# Fitting a Minibinder to Desulfoferrodoxin

The surface of desulfoferrodoxin that this binder covers is built mostly from loops, where acidic side chains and histidines lie among exposed leucine, isoleucine and proline. The 90-residue minibinder meets it mainly with five β-strands. All structures and binding effects described here are computed, and none is measured.

Target sequence: MKFYICNHCGNIIAYVKSSGVPVVCCGEKMQELVPNTTDAAVEKHVPVIQIDGAKVTVTVGSAEHPMIPEHYIQWIALATRQGNQRKELEAGQKPQAEFMLCEGDEVEAAYAYCNLHGLWKAEP

Starting binder sequence: GEVETVYYEYEDYIVLRLQDEDITIAFVFDLEEGILYTRIREGGRLMILRMKDANLKIVEEIREILESEEPIEKIYELLREYEPKLERLN

Co-folded model of the target and the binder:
């Protein structure tokens, strides 16, 4: 699963379907968010994936990330063999999201986005 | 309207924010790492800045500006003075 950001306005997209033609935002090609590349605390940003039957809980991270308006995890995404899901978070919430898998589905990756420190990824 | 200002502490962070109808400037000081983050939203533009090796002196300067007249203008003056230490993250 790939995400792109405009470095001017902060718009973030993921393609439902990519044609290979880049998207332009604010006069510039949108830049791919490469996960796990920001110089910041790994233990607070890399998602932790817990799978219990069909229930998947993603927590950010092994040490809890702050959830204040100026510094928080804005959303968590789950990529699976059959598709993907994304849940938005708000300041004051726990840095966590729960997902349910359909039968025969499997987790491939979890993603979390910090409004200061960018995109972070974990695999089960 | 007027400039709304916010100051609070949360765990190991000190937060200072200024906003009017056009501009939001948020400062997040990480007490453990000595890092000041600045997030500026202005007219649809977003800038995220980092100052490593920051300390409480600059936080106190910002806090005094929050209580002054025309605090947004004074914040931009402060940021220009510290520009050599500011790293753009986005």
């Amino acid at each position: 699963m790939k995400f792109y950001i405009c470095n001017h306005c902060g718009n973030i997209i993921a393609y439902v379907k990519s044609s290979g033609v880049p998207v332009v935002c604010c006069g510039e090609k949108m830049q791919e968010l490469v996960p796990n590349t920001t110089d910041a605390a790994v233990e607070k940003h890399v998602p932790v994936i817990q799978i219990d039957g069909a229930k998947v809980t993603v927590t950010v991270g092994s040490a809890e990330h702050p959830m204040i308006p100026e510094h928080y995890i804005q959303w968590i995404a789950l990529a699976t063999r059959q598709g993907n899901q994304r849940k938005e978070l708000e300041a004051g919430q726990k840095p966590q999201a729960e997902f349910m898998l359909c039968e025969g589905d499997e987790v491939e990756a979890a993603y979390a986005y910090c409004n200061l420190h960018g995109l972070w990824k974990a695999e089960p | 309207g007027e400039v709304e200002t916010v100051y609070y502490e949360y765990e190991d962070y000190i937060v200072l924010r200024l906003q009017d109808e056009d501009i939001t400037i948020a400062f997040v000081f990480d007490l453990e790492e000595g890092i000041l983050y600045t997030r500026i939203r202005e007219g649809g533009r977003l800038m995220i800045l980092r100052m490593k090796d920051a300390n409480l002196k600059i936080v106190e300067e910002i806090r005094e500006i929050l209580e002054s007249e025309e605090p947004i203008e004074k914040i931009y003056e402060l940021l220009r003075e510290y520009e050599p230490k500011l790293e753009r993250l986005n």

At the start, binder Tyr8, Val15, Arg17, Ala26 and Val28 gather around target Glu70. The binder's fourth strand crosses target Leu116 and His117, while its fifth reaches target His8 and Asp39. Each candidate is made from the baseline, the best design so far, and compared with it. Mutations always refer to the binder.

## 1. Candidate Y37S

Y37S, within the binding region, is predicted to favor binding to the target. On strand 4, the original tyrosine rests against target Leu116 and His117 and hydrogen-bonds to the histidine. Serine keeps that bond and the leucine contact with a much smaller side chain, and binder Ile48 now reaches target Leu116 too. Removing the ring may let the surfaces settle together more closely. This candidate becomes the baseline.

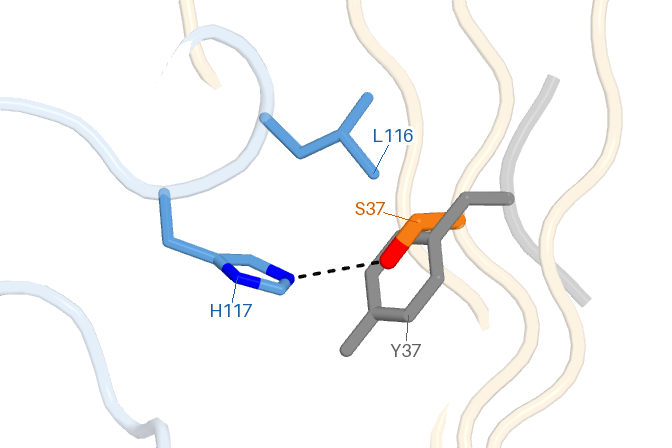
Y37S beside target Leu116 and His117, with the old side chain in gray, the new one in orange and target residues in blue. In every panel, a dashed line is a polar contact in that particular model; a bond that most other predictions lack is treated as absent in the text.

## 2. Candidate L46Q and K52R

The predicted summary for L46Q with K52R is a large setback. Both lie on strand 5 and keep their contacts: Gln46 with target His8 and Cys9, and Arg52 through a salt bridge to target Asp39. Binder Arg45 gains a hydrogen bond to target His8, while binder Ser37 loses its packing against target Leu116. These modest changes do not explain so large an effect. Neither mutation is kept.

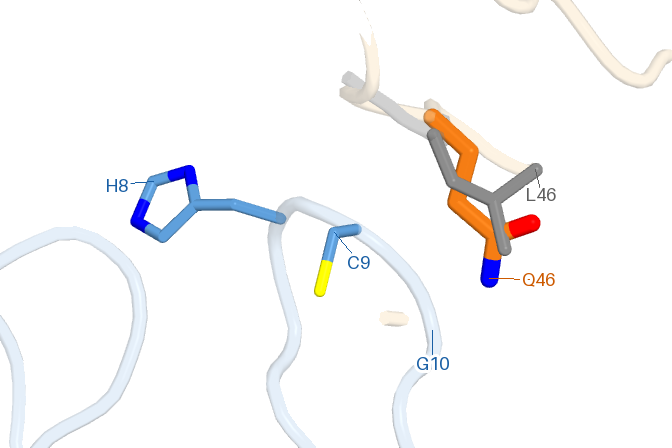
L46Q beside target His8, Cys9 and Gly10.

## 3. Candidate E87K and R88Q

E87K and R88Q, when placed in the baseline, favorably shift predicted binding. In the binder's terminal loop, Arg88 only grazes target Asn7, whereas Gln88 hydrogen-bonds to its backbone. Binder Leu89 settles against target Thr38 and His117, although binder Arg50 and Asn90 lose their bonds to the target backbone. Position 87 makes no steady contact in either form, but its charge reversal could act at a distance. Both mutations are carried forward, with their separate contributions unknown.

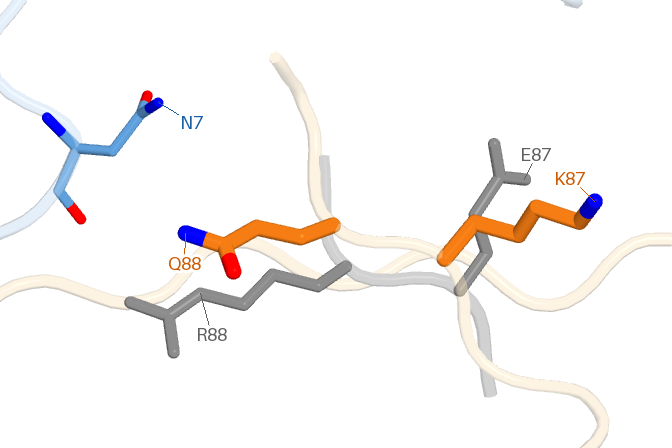
R88Q and E87K, shown with target Asn7.

## 4. Candidate Y13Q and R45I

The model says Y13Q with R45I leaves the interface about as strong as before. On strand 2, Tyr13 hydrogen-bonds to target Lys44 and lies against target Pro66 and His71. Glutamine trades these for a hydrogen bond to His71, which may compensate, though binder Val28 loses touch with that histidine. Position 45, on strand 5, only brushes target His8 either way. The baseline is unchanged.

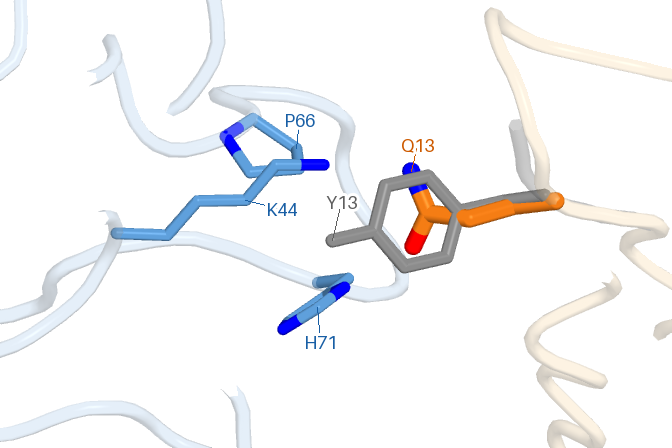
Y13Q beside target Lys44, Pro66 and His71.

## 5. Candidate Y8L and Y13F

Y8L and Y13F, within the binding region, strongly disfavor predicted binding. On strand 1, Tyr8 covers target Ile68 and Glu70 and hydrogen-bonds to the glutamate, while leucine finds no lasting contact. Phe13 touches target Pro66 and Ile68 but lacks the hydroxyl that bonds to target Lys44. Since position 13 tolerates glutamine in candidate 4, Y8L is the likelier cause, though it is not tested alone. Both are discarded.

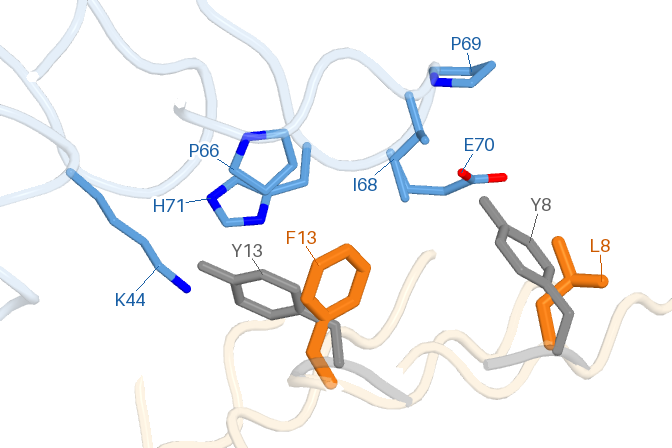
Y13F and Y8L beside target Lys44, Pro66, Ile68, Pro69, Glu70 and His71.

## 6. Candidate L46T and N90Q

For L46T with N90Q, the computed result is a large setback. Thr46 preserves the backbone hydrogen bond to target His8 but loses leucine's contacts with target Cys9 and Gly10, perhaps because it is shorter. At the binder's end, residue 90 leaves target Gln31 and merely skims target Leu33 and Gly118. Either change could matter, and the baseline stands.

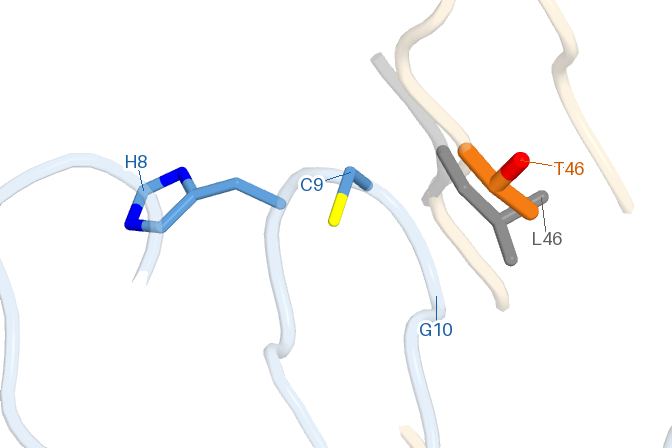
L46T beside target His8, Cys9 and Gly10.

## 7. Candidate L46Q and Q88Y

Placed in the baseline, L46Q and Q88Y leave predicted binding about where it was. Gln46 reproduces leucine's contacts with target His8, Cys9 and Gly10. Tyr88 gives up the bond to target Asn7, which binder Asn90 now touches, and binder Arg41 loses its bond to target Cys9. The apparent tolerance of Gln46 casts suspicion on K52R in candidate 2, although the baselines differ. Neither mutation is adopted.

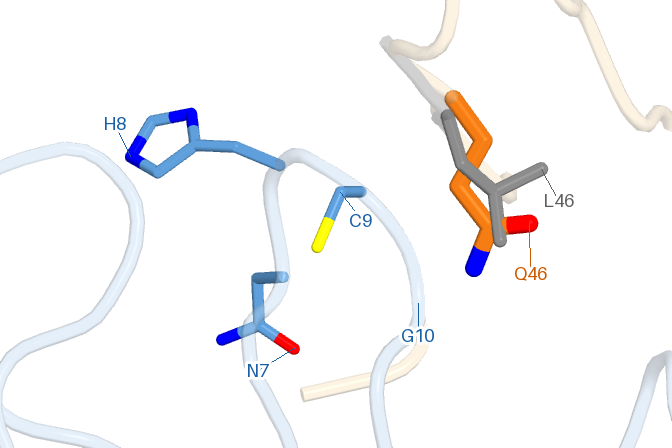
L46Q beside target Asn7, His8, Cys9 and Gly10.

## 8. Candidate R50Q and Q88R

According to the model, R50Q with Q88R strengthens the interface. On strand 5, Arg50 leans on target Thr38, whereas Gln50 hydrogen-bonds to the backbone of target Asp39. The restored Arg88 maintains a bond to the backbone of target Asn7, and binder Asn90 regains its own. These bonds plausibly outweigh the packing lost by binder Leu46 and Leu89. The pair enters the baseline.

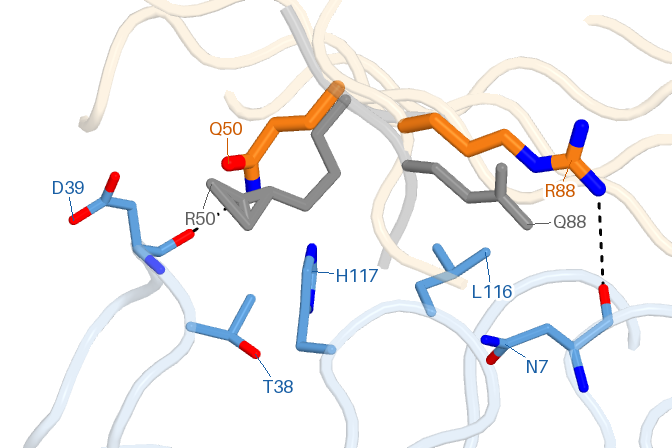
R50Q and Q88R with target Asn7, Thr38, Asp39, Leu116 and His117.

## 9. Candidate M47R and Q50R

M47R and Q50R, on strand 5 of the binding region, are predicted to disfavor binding. Residue 47 has no stable target contact before or after. Arg50 loses glutamine's bond to the backbone of target Asp39, and binder Glu33 parts from target Ala41. The contacts point to position 50, without excluding an indirect effect of M47R. The baseline is retained.

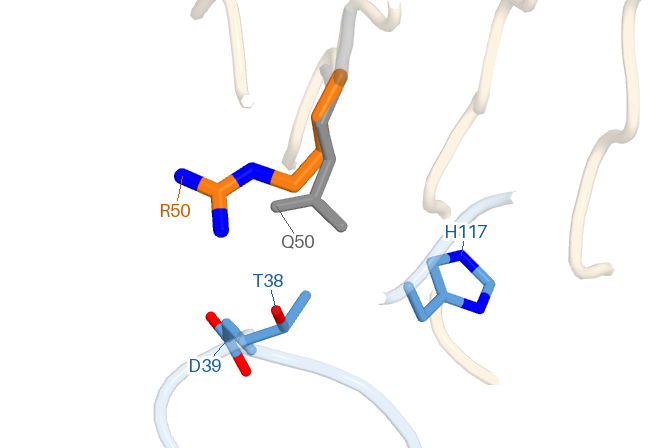
Q50R beside target Thr38, Asp39 and His117.

## 10. Candidate S37A

S37A amounts to a large predicted setback. Ser37 touches target Leu116 and hydrogen-bonds to target His117, but with alanine the binder cannot be placed reliably, so there are no new contacts to read. The two side chains differ only by a hydroxyl, which suggests that its bond to the histidine helps position the binder. Serine stays.

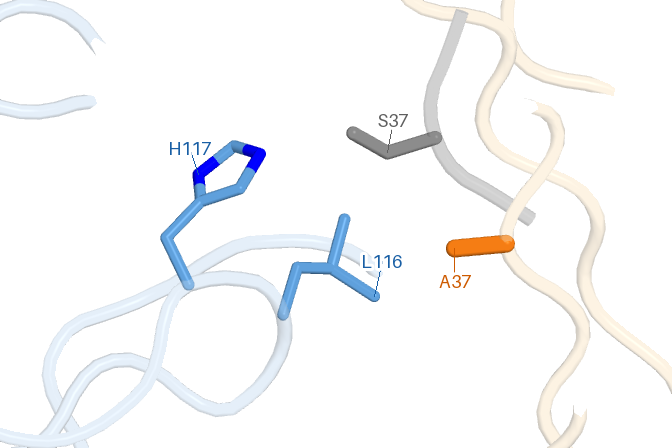
S37A beside target Leu116 and His117.

## 11. Candidate Y10E and R88Q

Introducing Y10E and R88Q into the baseline shifts predicted binding unfavorably. On strand 1, Tyr10 lies over target Pro66 and Ile68, while glutamate hardly reaches the isoleucine. A carboxylate is probably a poor replacement for a ring on this nonpolar patch. Gln88 also loses the bond to target Asn7, so the effect may be shared. Neither is kept.

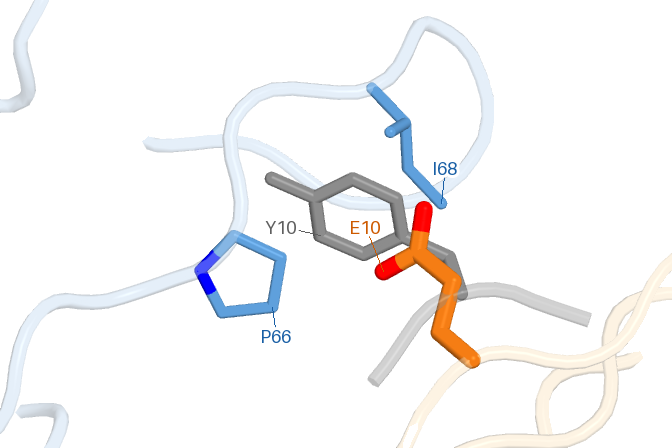
Y10E beside target Pro66 and Ile68.

## 12. Candidate I35T

The model says I35T greatly weakens the interface. Ile35, on strand 4, rests against target Asp39, while the smaller, more polar threonine holds no steady contact. Binder Leu46 regains target Cys9, but binder Tyr8 and Tyr10 lose packing across target Pro66, Ile68 and Glu70. These losses on another strand suggest a change in how the whole sheet sits. The baseline keeps isoleucine.

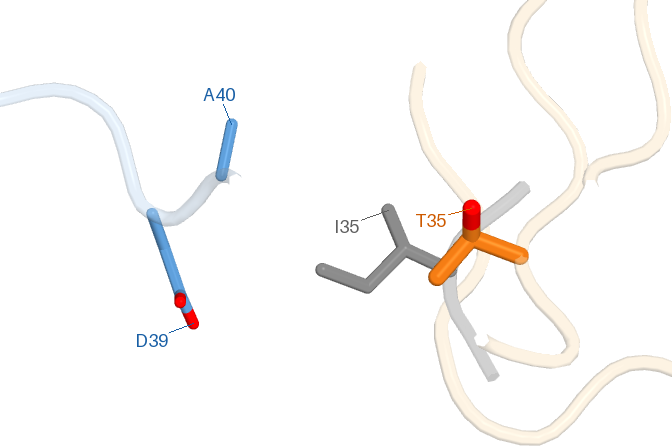
I35T beside target Asp39 and Ala40.

## 13. Candidate S37Y

S37Y, within the binding region, is computed to disfavor binding strongly. The returning tyrosine touches target Leu116 and His117 and retains the hydrogen bond. Elsewhere, however, binder Tyr8, Tyr10 and Arg17 lose packing against target Ile68, Pro66 and Glu70, respectively. The ring may prop the sheet away from the target. Together with the alanine result, this suggests that position 37 needs both small size and a hydroxyl. The reversal is dropped.

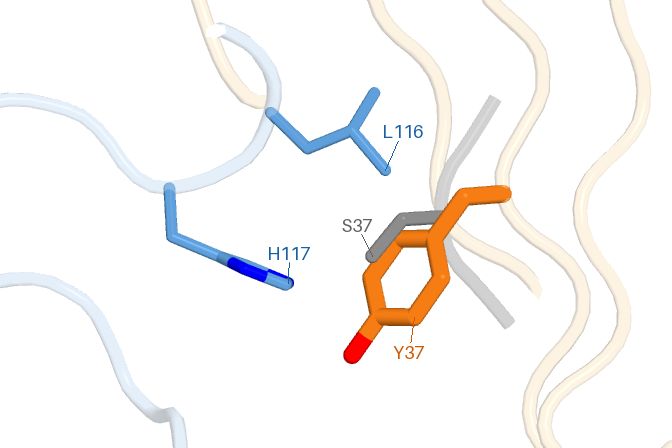
S37Y beside target Leu116 and His117.

## 14. Candidate I35M

The predicted summary for I35M is a roughly neutral change. Methionine exchanges isoleucine's contact with target Asp39 for one with target His117. Binder Glu32 gains a salt bridge to target Lys44, while binder Glu33 leaves target Ala41. Set beside threonine, this suggests that a sizable nonpolar side chain matters more here than a particular partner. Isoleucine remains in the baseline.

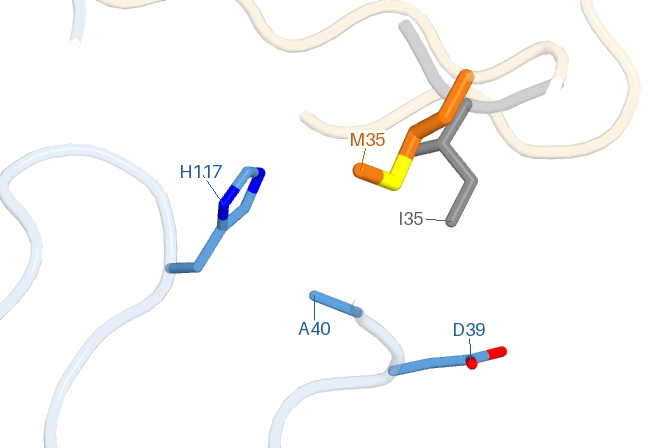
I35M beside target Asp39, Ala40 and His117.

## 15. Candidate I48T

I48T, when placed in the baseline, unfavorably shifts predicted binding. Both side chains reach from strand 5 to target Leu116, so the contacts alone do not explain the result. Threonine offers less hydrocarbon surface and brings a hydroxyl near the leucine, which probably makes the same contact less favorable. The mutation is set aside.

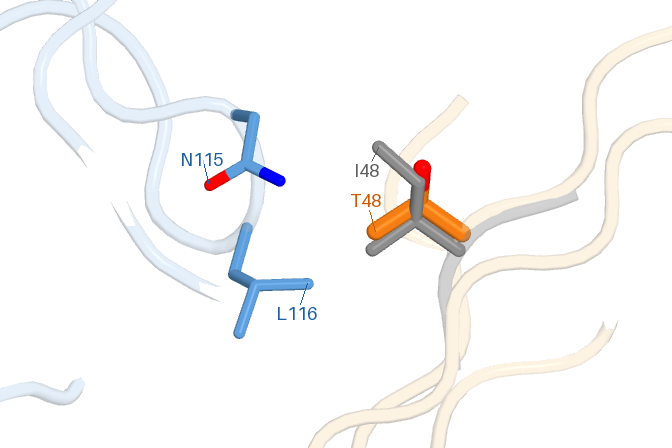
I48T beside target Asn115 and Leu116.

## 16. Candidate R39F

In the model, R39F sharply weakens the interface. Arg39, on strand 4, lies against target Leu116, but the phenylalanine variant yields no trustworthy binding arrangement. Arginine can offer its flexible carbon chain to a leucine while keeping its charged tip in polar surroundings. A rigid ring may not fit that space, though no new contacts are available to confirm this. Arginine is retained.

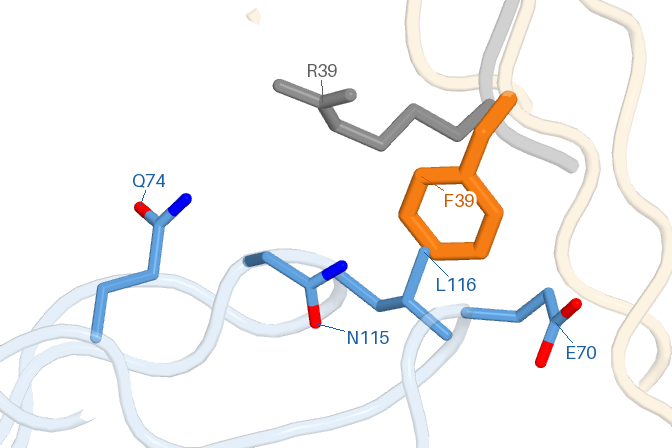
R39F overlaid on the baseline pose, with target Glu70, Gln74, Asn115 and Leu116.

## 17. Candidate Q50K

Q50K, within the binding region, is expected to disfavor binding. Lysine preserves the hydrogen bond to the backbone of target Asp39, yet binder Glu33 loses target Ala41, as it does in candidate 9. The bond alone therefore does not explain glutamine's advantage. A neutral amide seems to suit this position better than a long cation, despite the nearby aspartate. Glutamine stays.

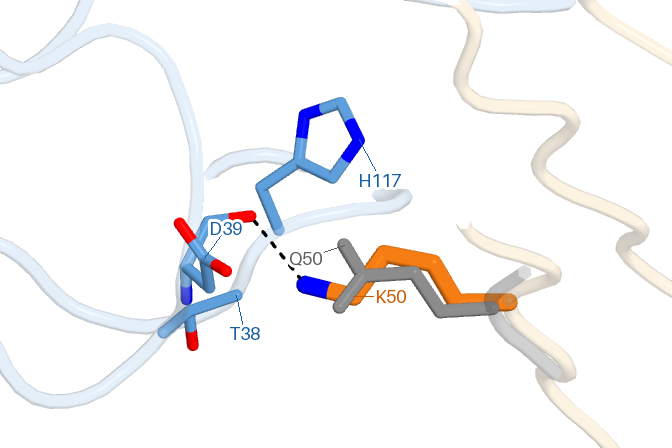
Q50K beside target Thr38, Asp39 and His117.

## 18. Candidate R17H and L46I

For R17H with L46I, the prediction is a large setback. On strand 2, Arg17 lies along target Glu70 and forms a salt bridge with it. Histidine, shorter and usually neutral, supplies only a hydrogen bond. Ile46 keeps the backbone bond to target His8 and touches target Cys9, while binder Arg41 loses its bond to that cysteine. The missing salt bridge is a plausible cause, but L46I may contribute. Both are discarded.

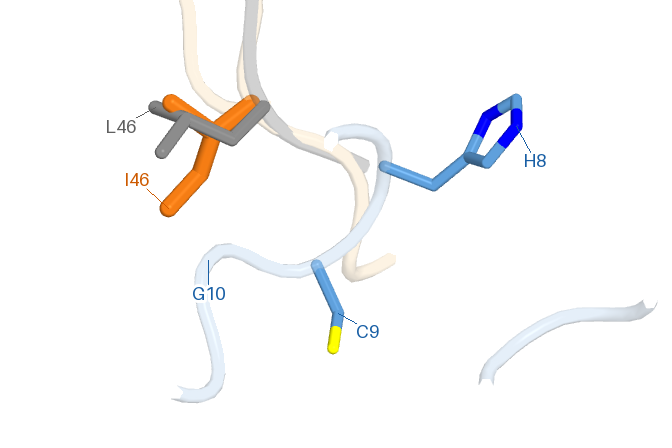
L46I beside target His8, Cys9 and Gly10.

## 19. Candidate A26L

Placed in the baseline, A26L causes a large unfavorable shift in predicted binding. The methyl group of Ala26, on strand 3, sits against target Glu70. With leucine, no dependable placement of the binder emerges. The likely reason is crowding, since other binder side chains already surround that glutamate. The baseline is unchanged.

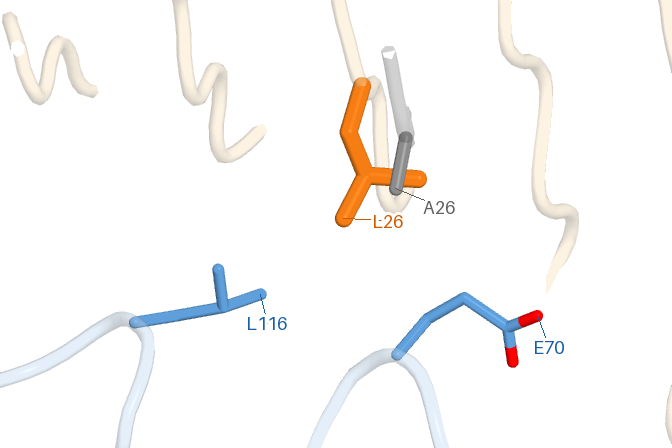
A26L beside target Glu70 and Leu116.

## The resulting design

The best design overall is candidate 8, which differs from the start by Y37S, R50Q and E87K, with position 88 back at arginine. It is predicted to bind far better than the starting design, and its interface is modelled with confidence.

Final binder sequence: GEVETVYYEYEDYIVLRLQDEDITIAFVFDLEEGILSTRIREGGRLMILQMKDANLKIVEEIREILESEEPIEKIYELLREYEPKLKRLN

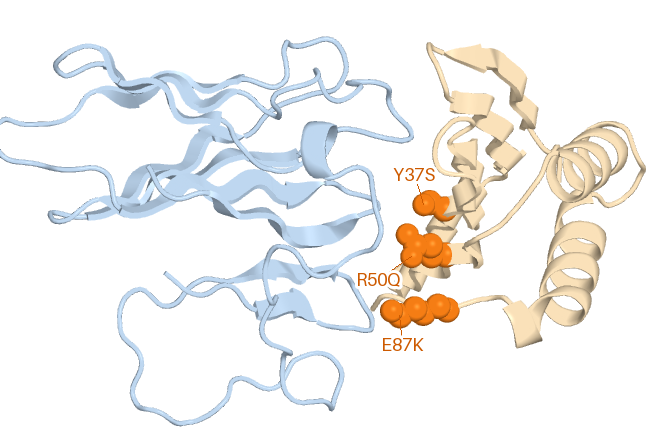
The whole final complex, with the target in pale blue, the binder in pale orange and side chains that differ from the start as orange spheres.

## What this target wants from a binder

Around target Leu116 and His117, the predictions favor a small hydroxyl-bearing serine at binder position 37, arginine at 39 and a nonpolar isoleucine at 48. Nearby position 35 accepts isoleucine or methionine. Against target Glu70 they favor a small alanine at binder position 26, and beside target Asp39 a neutral glutamine at 50. Single mutations support each of these preferences.

Paired mutations give less certain support to the rest. They favor binder Tyr8 and Arg17 as hydrogen-bond and salt-bridge partners for target Glu70, an aromatic binder Tyr10 over target Pro66 and Ile68, and binder Lys52 opposite target Asp39. Binder position 46 bonds to target His8 through its backbone and appears to accept leucine or glutamine, while both candidates with a β-branched residue there fare poorly.

The predictions argue against bulk at binder positions 26 and 37, loss of the hydroxyl at 37, phenylalanine at 39, threonine at 35 or 48, and positive charge at 50. Overall, they favor side chains that appear to let the whole sheet sit against the target, even where a larger residue would touch more of it locally.